Side-chain swaps in a nanobody designed against a bacterial NTF2 family protein

The target was a bacterial nuclear transport factor 2 (NTF2) family protein.

Target sequence: MSDITEHARAAVDAFQDAFNAQDHERLAAALNYPHVRLWSGVFTTIETPEEFAEISRRGQSRLEAEGWDHTDTVSMEVVQQGPDKAHCALVNHRCRADGTVYHKFDTLWIVTNQDGHWGVKFRSSYLGSPSH

Starting nanobody, numbered sequentially along the chain: QVQLVESGGGLVQAGGSLRLSCAASGYISYGRIFGWFRQAPGKEREGVAAMSWGGKIELYADSVKGRFTISRDKGKNTVYLQMDSLKPEDTATYYCAAGRLVNGEIILNQWGQGTQVTVSS

Predicted starting complex, target first:
Amino acid sequence: MSDITEHARAAVDAFQDAFNAQDHERLAAALNYPHVRLWSGVFTTIETPEEFAEISRRGQSRLEAEGWDHTDTVSMEVVQQGPDKAHCALVNHRCRADGTVYHKFDTLWIVTNQDGHWGVKFRSSYLGSPSH
Amino acid sequence: QVQLVESGGGLVQAGGSLRLSCAASGYISYGRIFGWFRQAPGKEREGVAAMSWGGKIELYADSVKGRFTISRDKGKNTVYLQMDSLKPEDTATYYCAAGRLVNGEIILNQWGQGTQVTVSS
């Protein structure tokens, strides 16, 4: 595994661990800023960790309402890379506590190194409305 | 797919301790289940301990409760079985296995080659 792949894997793992714990501040720290998400045809830019943590807190009850227990990244591939950036193709499963997979989706993440911090900078997800 | 390699087996006197390691290659997802199994000569393979990679599940066979501890180190991609207060009855080949929870049932689909533990009286 190359050094870049190792960094990208660690950044993805940091995000997923914090997300699965619903530790909103730790999750925000796993990103690089500004953080950009493409979903339903719209780019959303989040400028600060505090802003992201608030968004993440607001989403927790929706996750719980759908019966979410955890998200598994069942595959992660670095499809393009450079010294400070990696494009990662992930396959994610949303799971209930009994192991039931109730959503499967592909997502593209861009991980960057910003001043020695490898973090998730960009996410384009097929969760929700993938046609855009 | 995860490849599993056990190590740490050996000969130990009754009452002693041993720590088994199961090194996993590849990416390990949050919901992955790891288990330790053992098989003594002439007996069927039996479950010893299991845990989820995320830490929400931790299970033990009654015969080892209080003596054995399963754990993992995410940085080393490794699962451990700490075996204390060993008895001659614990003599067996110990196997690491990996799988998932499927509809409430642990389903194991990857197995290591095994490591021998021999406990002398």

All structures and outcomes here are model predictions, and none was tested experimentally.

Round 1. L101F replaced a leucine in the binder's CDR3 that rested against the target's loop residues D98 and G99. The variant's affinity was estimated to be lower than that of the starting design. It could not be placed reliably on the target, perhaps because a rigid ring fitted this loop less well than leucine. The swap was dropped.

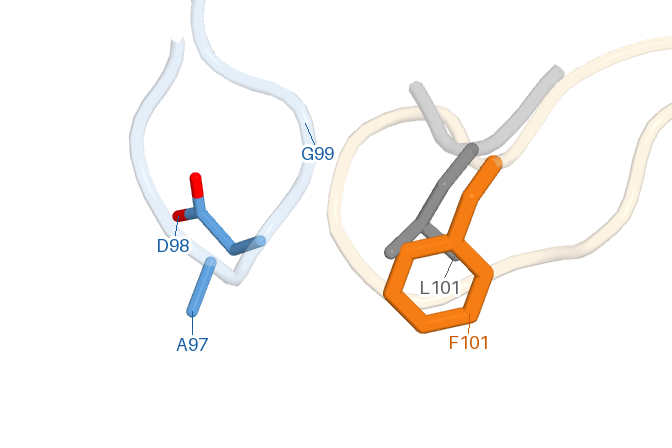
L101F beside target A97, D98 and G99, with the old side chain gray, the new one orange and target residues blue. These views use one predicted model apiece and draw its polar contacts as dashes; the text goes by what most predictions agree on, which may be fewer bonds.

Round 2. F34M+G104K changed a CDR1 residue with no lasting target contact and a CDR3 glycine whose backbone hydrogen-bonded to that of target D98. The pair was predicted to weaken binding and was discarded. The binding mode became uncertain. Losing glycine's flexibility may have strained the loop, although F34M could also have been responsible.

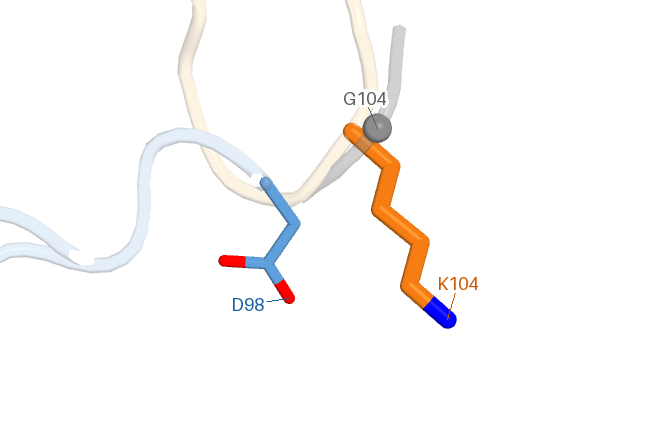
G104K beside target D98.

Round 3. Y27V+R100W+L101K altered the binder's CDR1 tyrosine on target T73, its CDR3 arginine salt-bridged to D72, and its leucine on D98 and G99. This binder was expected to bind less tightly than the start, which was retained. No dependable arrangement emerged, and the cost could not be divided among the lost ring, charge pair and leucine packing.

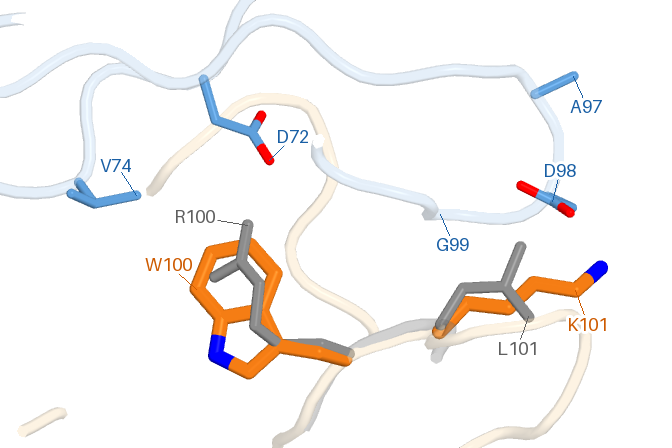
R100W+L101K overlaid on the earlier pose, near target D72, V74, D98 and G99.

Round 4. In F34M+W53Y+N103D, binder F34 and W53 (CDR2) had no persistent target partners, while N103 (CDR3) shared a backbone hydrogen bond with target D98. The change hurt modelled binding and was set aside. The complex was poorly defined, possibly because the new aspartate repelled D98.

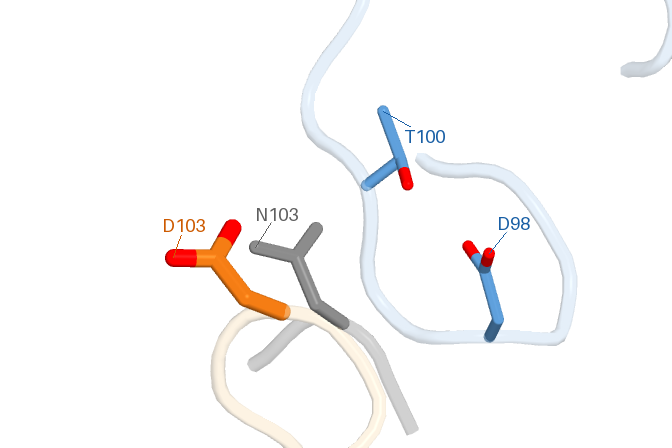
N103D near target D98 and T100.

Round 5. R100W+V102A+G104Q fell entirely in CDR3, where R100 paired with target D72, V102 grazed D98, and G104 bonded to the D98 backbone. Estimated affinity fell below that of the start, so none was kept. The variant docked ambiguously; a disturbed loop shape was one plausible cause.

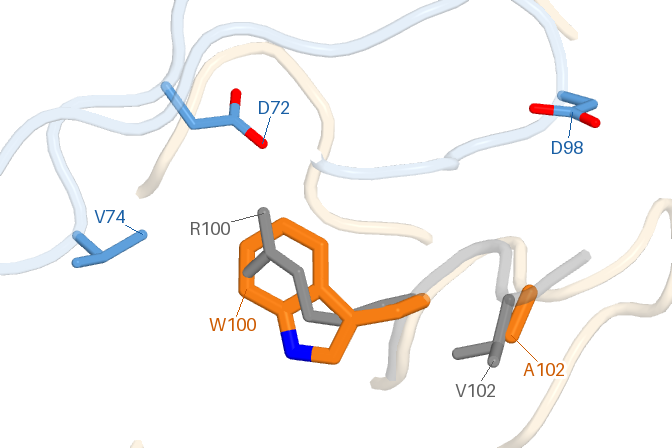
R100W+V102A overlaid on the earlier pose, near target D72, V74 and D98.

Round 6. Y27R+Y30L+R100K replaced the CDR1 tyrosines lying on target T73 (Y27) and on N20 and H70 (Y30), along with the arginine paired with D72. The swaps were predicted to weaken binding, and the start was retained. No clear orientation was found. Since lysine preserved the positive charge, the lost aromatic surfaces were the likelier explanation.

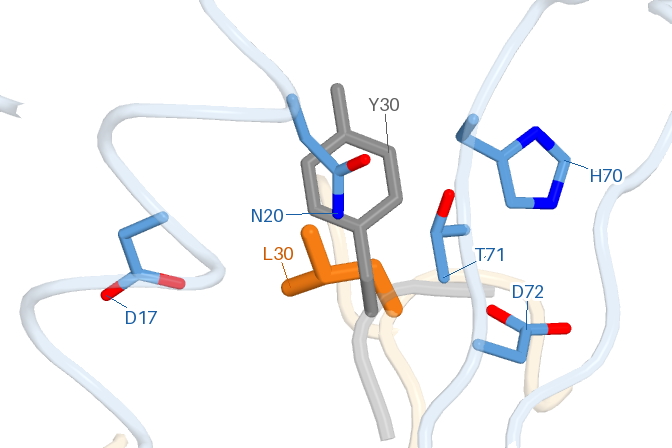
Y30L among target D17, N20, H70 and D72.

Round 7. S29T added a methyl group to a CDR1 serine that lay against target D72. The binder was expected to bind more tightly than the start and became the best design so far. T29 touched both D72 and V74, suggesting that the methyl found useful nonpolar surface on the target's strand. Binder R100 lost its salt bridge to D72, which was therefore apparently dispensable.

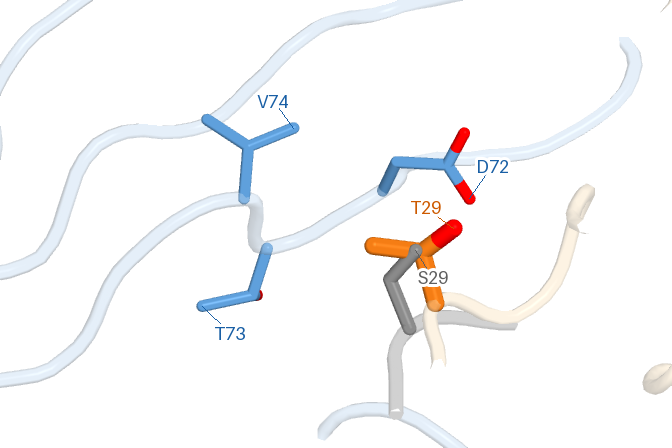
S29T beside target D72, T73 and V74.

Round 8. G31L put a branched side chain on the CDR1 glycine whose backbone hydrogen-bonded to target D72. The change greatly hurt predicted binding relative to the S29T design and was dropped. The model could no longer settle on a complex. With the backbone so close to the target, leucine probably lacked room.

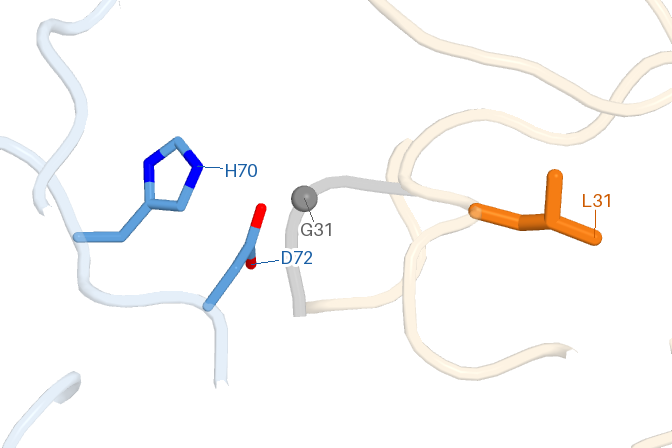
G31L overlaid on the earlier pose, near target H70 and D72.

Round 9. Y27F+K56R changed the CDR1 tyrosine, which now leaned on target R9, and a CDR2 lysine that engaged D69 through a salt bridge and a hydrogen bond to its backbone. Affinity was estimated to be far below that of the S29T design, which was retained. Placement was unreliable, and the contacts did not explain why such conservative swaps cost so much.

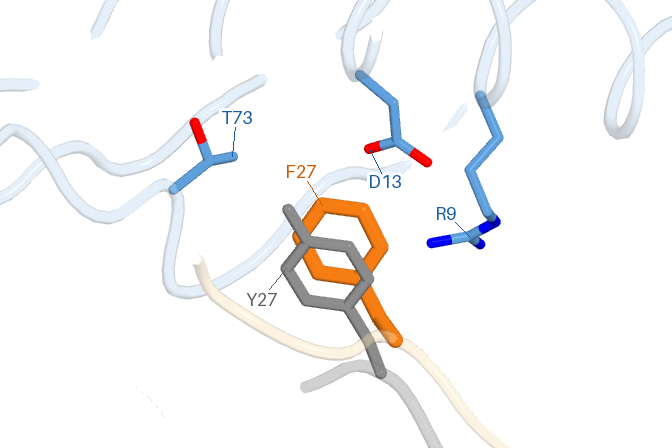
Y27F near target R9, D13 and T73.

Round 10. Y30W+G31S+K56R altered the tyrosine on target N20 and H70, the adjacent glycine, and the lysine paired with D69; binder Y30 and G31 both made backbone hydrogen bonds to D72. The combination was predicted to strengthen binding and became the best design so far. Those contacts survived, while W30 also reached the target's helix at Q16 and hydrogen-bonded to D17. S31 added a hydrogen bond to D72, and R56 added one to the N20 backbone. A broader ring, a compact hydroxyl and a larger cationic group each plausibly helped, but none was tested alone.

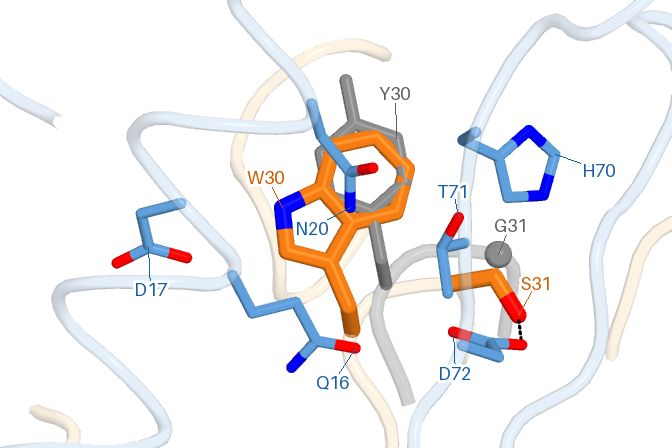
Y30W+G31S among target Q16, D17, N20, H70 and D72.

Round 11. Y27F+R32H changed two CDR1 residues: Y27, now touching target V74 and hydrogen-bonded to the T73 backbone, and R32, which had no stable partner. This binder was expected to bind more tightly than the round 10 design and replaced it. F27 lay across target R9, T73, V74, S75 and M76, while H32 made no lasting contact. Binder I28 gained a backbone hydrogen bond to R9, and T29 a hydrogen bond to D72. Removing the hydroxyl may have let the ring settle between helix and strand, though H32 could have acted indirectly. Y27F and K56R had fared badly together in round 9, so their value apparently depended on the surrounding residues.

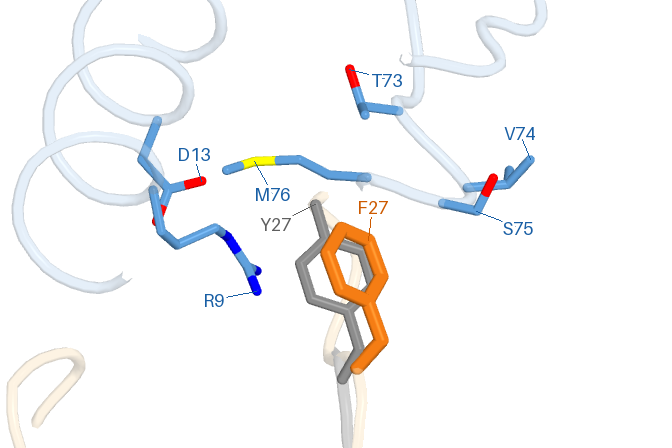
Y27F among target R9, T73, V74, S75 and M76.

Round 12. S31H enlarged the binder's serine that sat against target D72 and bonded to it through backbone and side chain. The change severely hurt modelled binding relative to the round 11 design and was discarded. No convincing complex formed. Like leucine, histidine was probably too bulky here, despite its ability to hydrogen-bond.

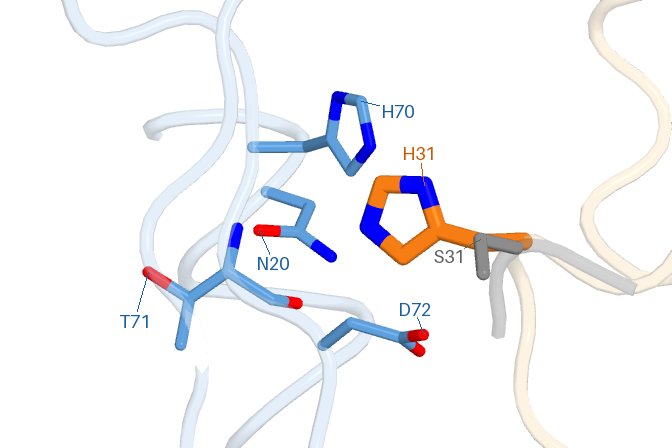
S31H overlaid on the earlier pose, near target N20, H70 and D72.

Round 13. T29A trimmed the CDR1 threonine that hydrogen-bonded to target D72. Estimated affinity was far lower than that of the best design so far, so threonine stayed. The variant's position was uncertain. Both serine and threonine had supported a defined interface, which pointed to the hydroxyl as the important loss.

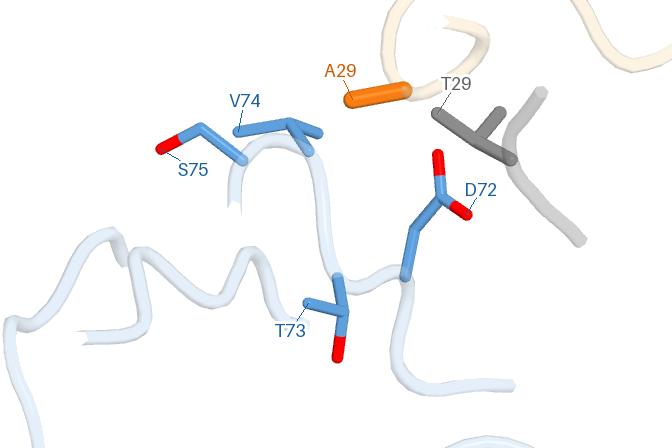
T29A overlaid on the earlier pose, near target D72, T73, V74 and S75.

Round 14. S31D+R56A replaced the serine bonded to target D72 and the arginine that held D69 and the N20 backbone. The pair was predicted to weaken binding sharply and was not kept. It left the docking unresolved. Placing a carboxylate beside D72 and removing the positive partner of D69 could each have been costly on this acidic surface.

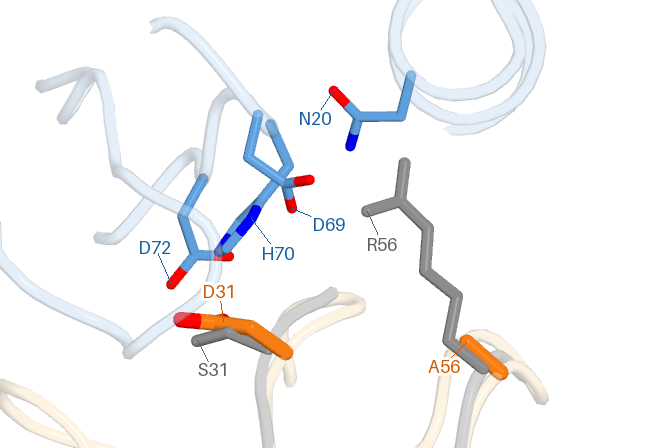
S31D+R56A overlaid on the earlier pose, near target N20, D69, H70 and D72.

Round 15. F27M+I28T changed the CDR1 ring spanning target R9 and T73 to M76, and the isoleucine whose backbone bonded to R9. The binder was expected to bind much less tightly than the best design so far and was dropped. Its orientation was ill defined. Flexible methionine may have covered the patch less well than a flat ring, although I28T could have contributed.

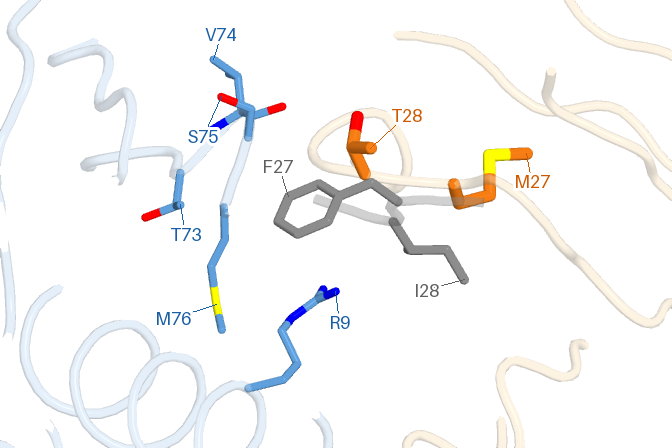
F27M+I28T overlaid on the earlier pose, near target R9, T73, V74, S75 and M76.

Round 16. F27Y+W30Y+L101F altered that same ring, the tryptophan on target Q16, N20 and H70, and the leucine on D98 and G99. The change hurt predicted binding substantially, and the round 11 design stood. No trustworthy complex resulted. The two reversions probably gave up CDR1 packing, and L101F had already been unfavorable alone.

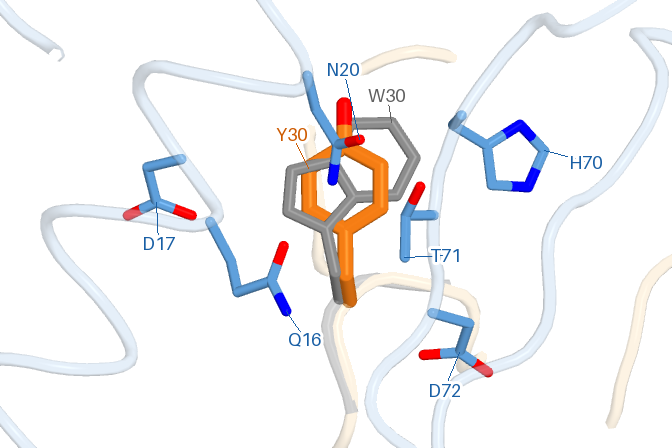
W30Y among target Q16, D17, N20, H70 and D72.

Round 17. S31N+R56E+G104D replaced the binder residues bonded to target D72, to D69 and N20, and to D98, respectively. Affinity was estimated to be far below that of the best design so far, and the swaps were discarded. The variant had no settled position. New negative charges facing D69 and D98 were probably repelled, and asparagine may have crowded position 31.

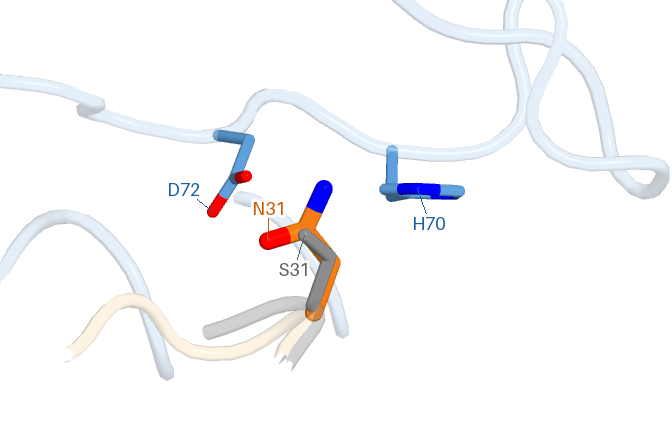
S31N overlaid on the earlier pose, near target H70 and D72.

The best design overall came from round 11 and carried Y27F+S29T+Y30W+G31S+R32H+K56R. It was predicted to bind far better than the start, with moderate confidence in the modelled interface.

Final sequence: QVQLVESGGGLVQAGGSLRLSCAASGFITWSHIFGWFRQAPGKEREGVAAMSWGGRIELYADSVKGRFTISRDKGKNTVYLQMDSLKPEDTATYYCAAGRLVNGEIILNQWGQGTQVTVSS

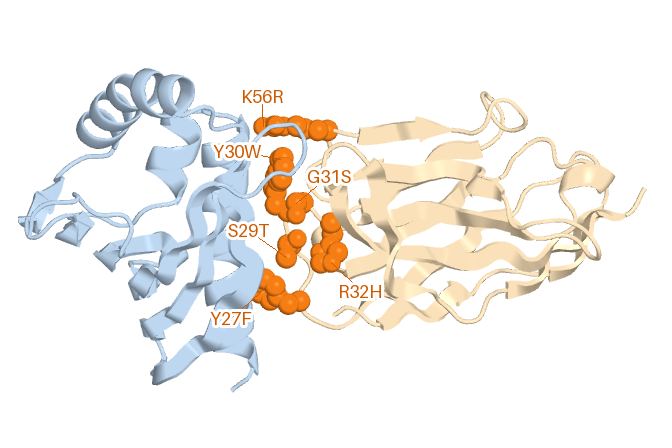
The final complex, with the target pale blue, the binder pale orange and side chains that differ from the start as orange spheres.

The predictions favored a binder whose CDR1 gripped target D72 with small hydroxyl-bearing residues, T29 and S31, and with backbone hydrogen bonds from positions 30 and 31. Aromatic residues covered the neighboring surfaces: F27 on target R9 and T73 to M76, and W30 on Q16, N20 and H70. Positive charges met the target's aspartates, R56 at D69 and the unvaried framework residue K74 at D17. CDR3 held the target's loop at D98 and G99 through L101 packing and the backbones of N103 and G104.

Single swaps argued against bulk at binder position 31, loss of the hydroxyl at 29, and phenylalanine at 101. Less certainly, because the evidence came from combined swaps, the predictions also disfavored nonaromatic residues at 27 or 30, replacement of G104, loss of the positive charge at 56, and acidic side chains facing target D69, D72 or D98.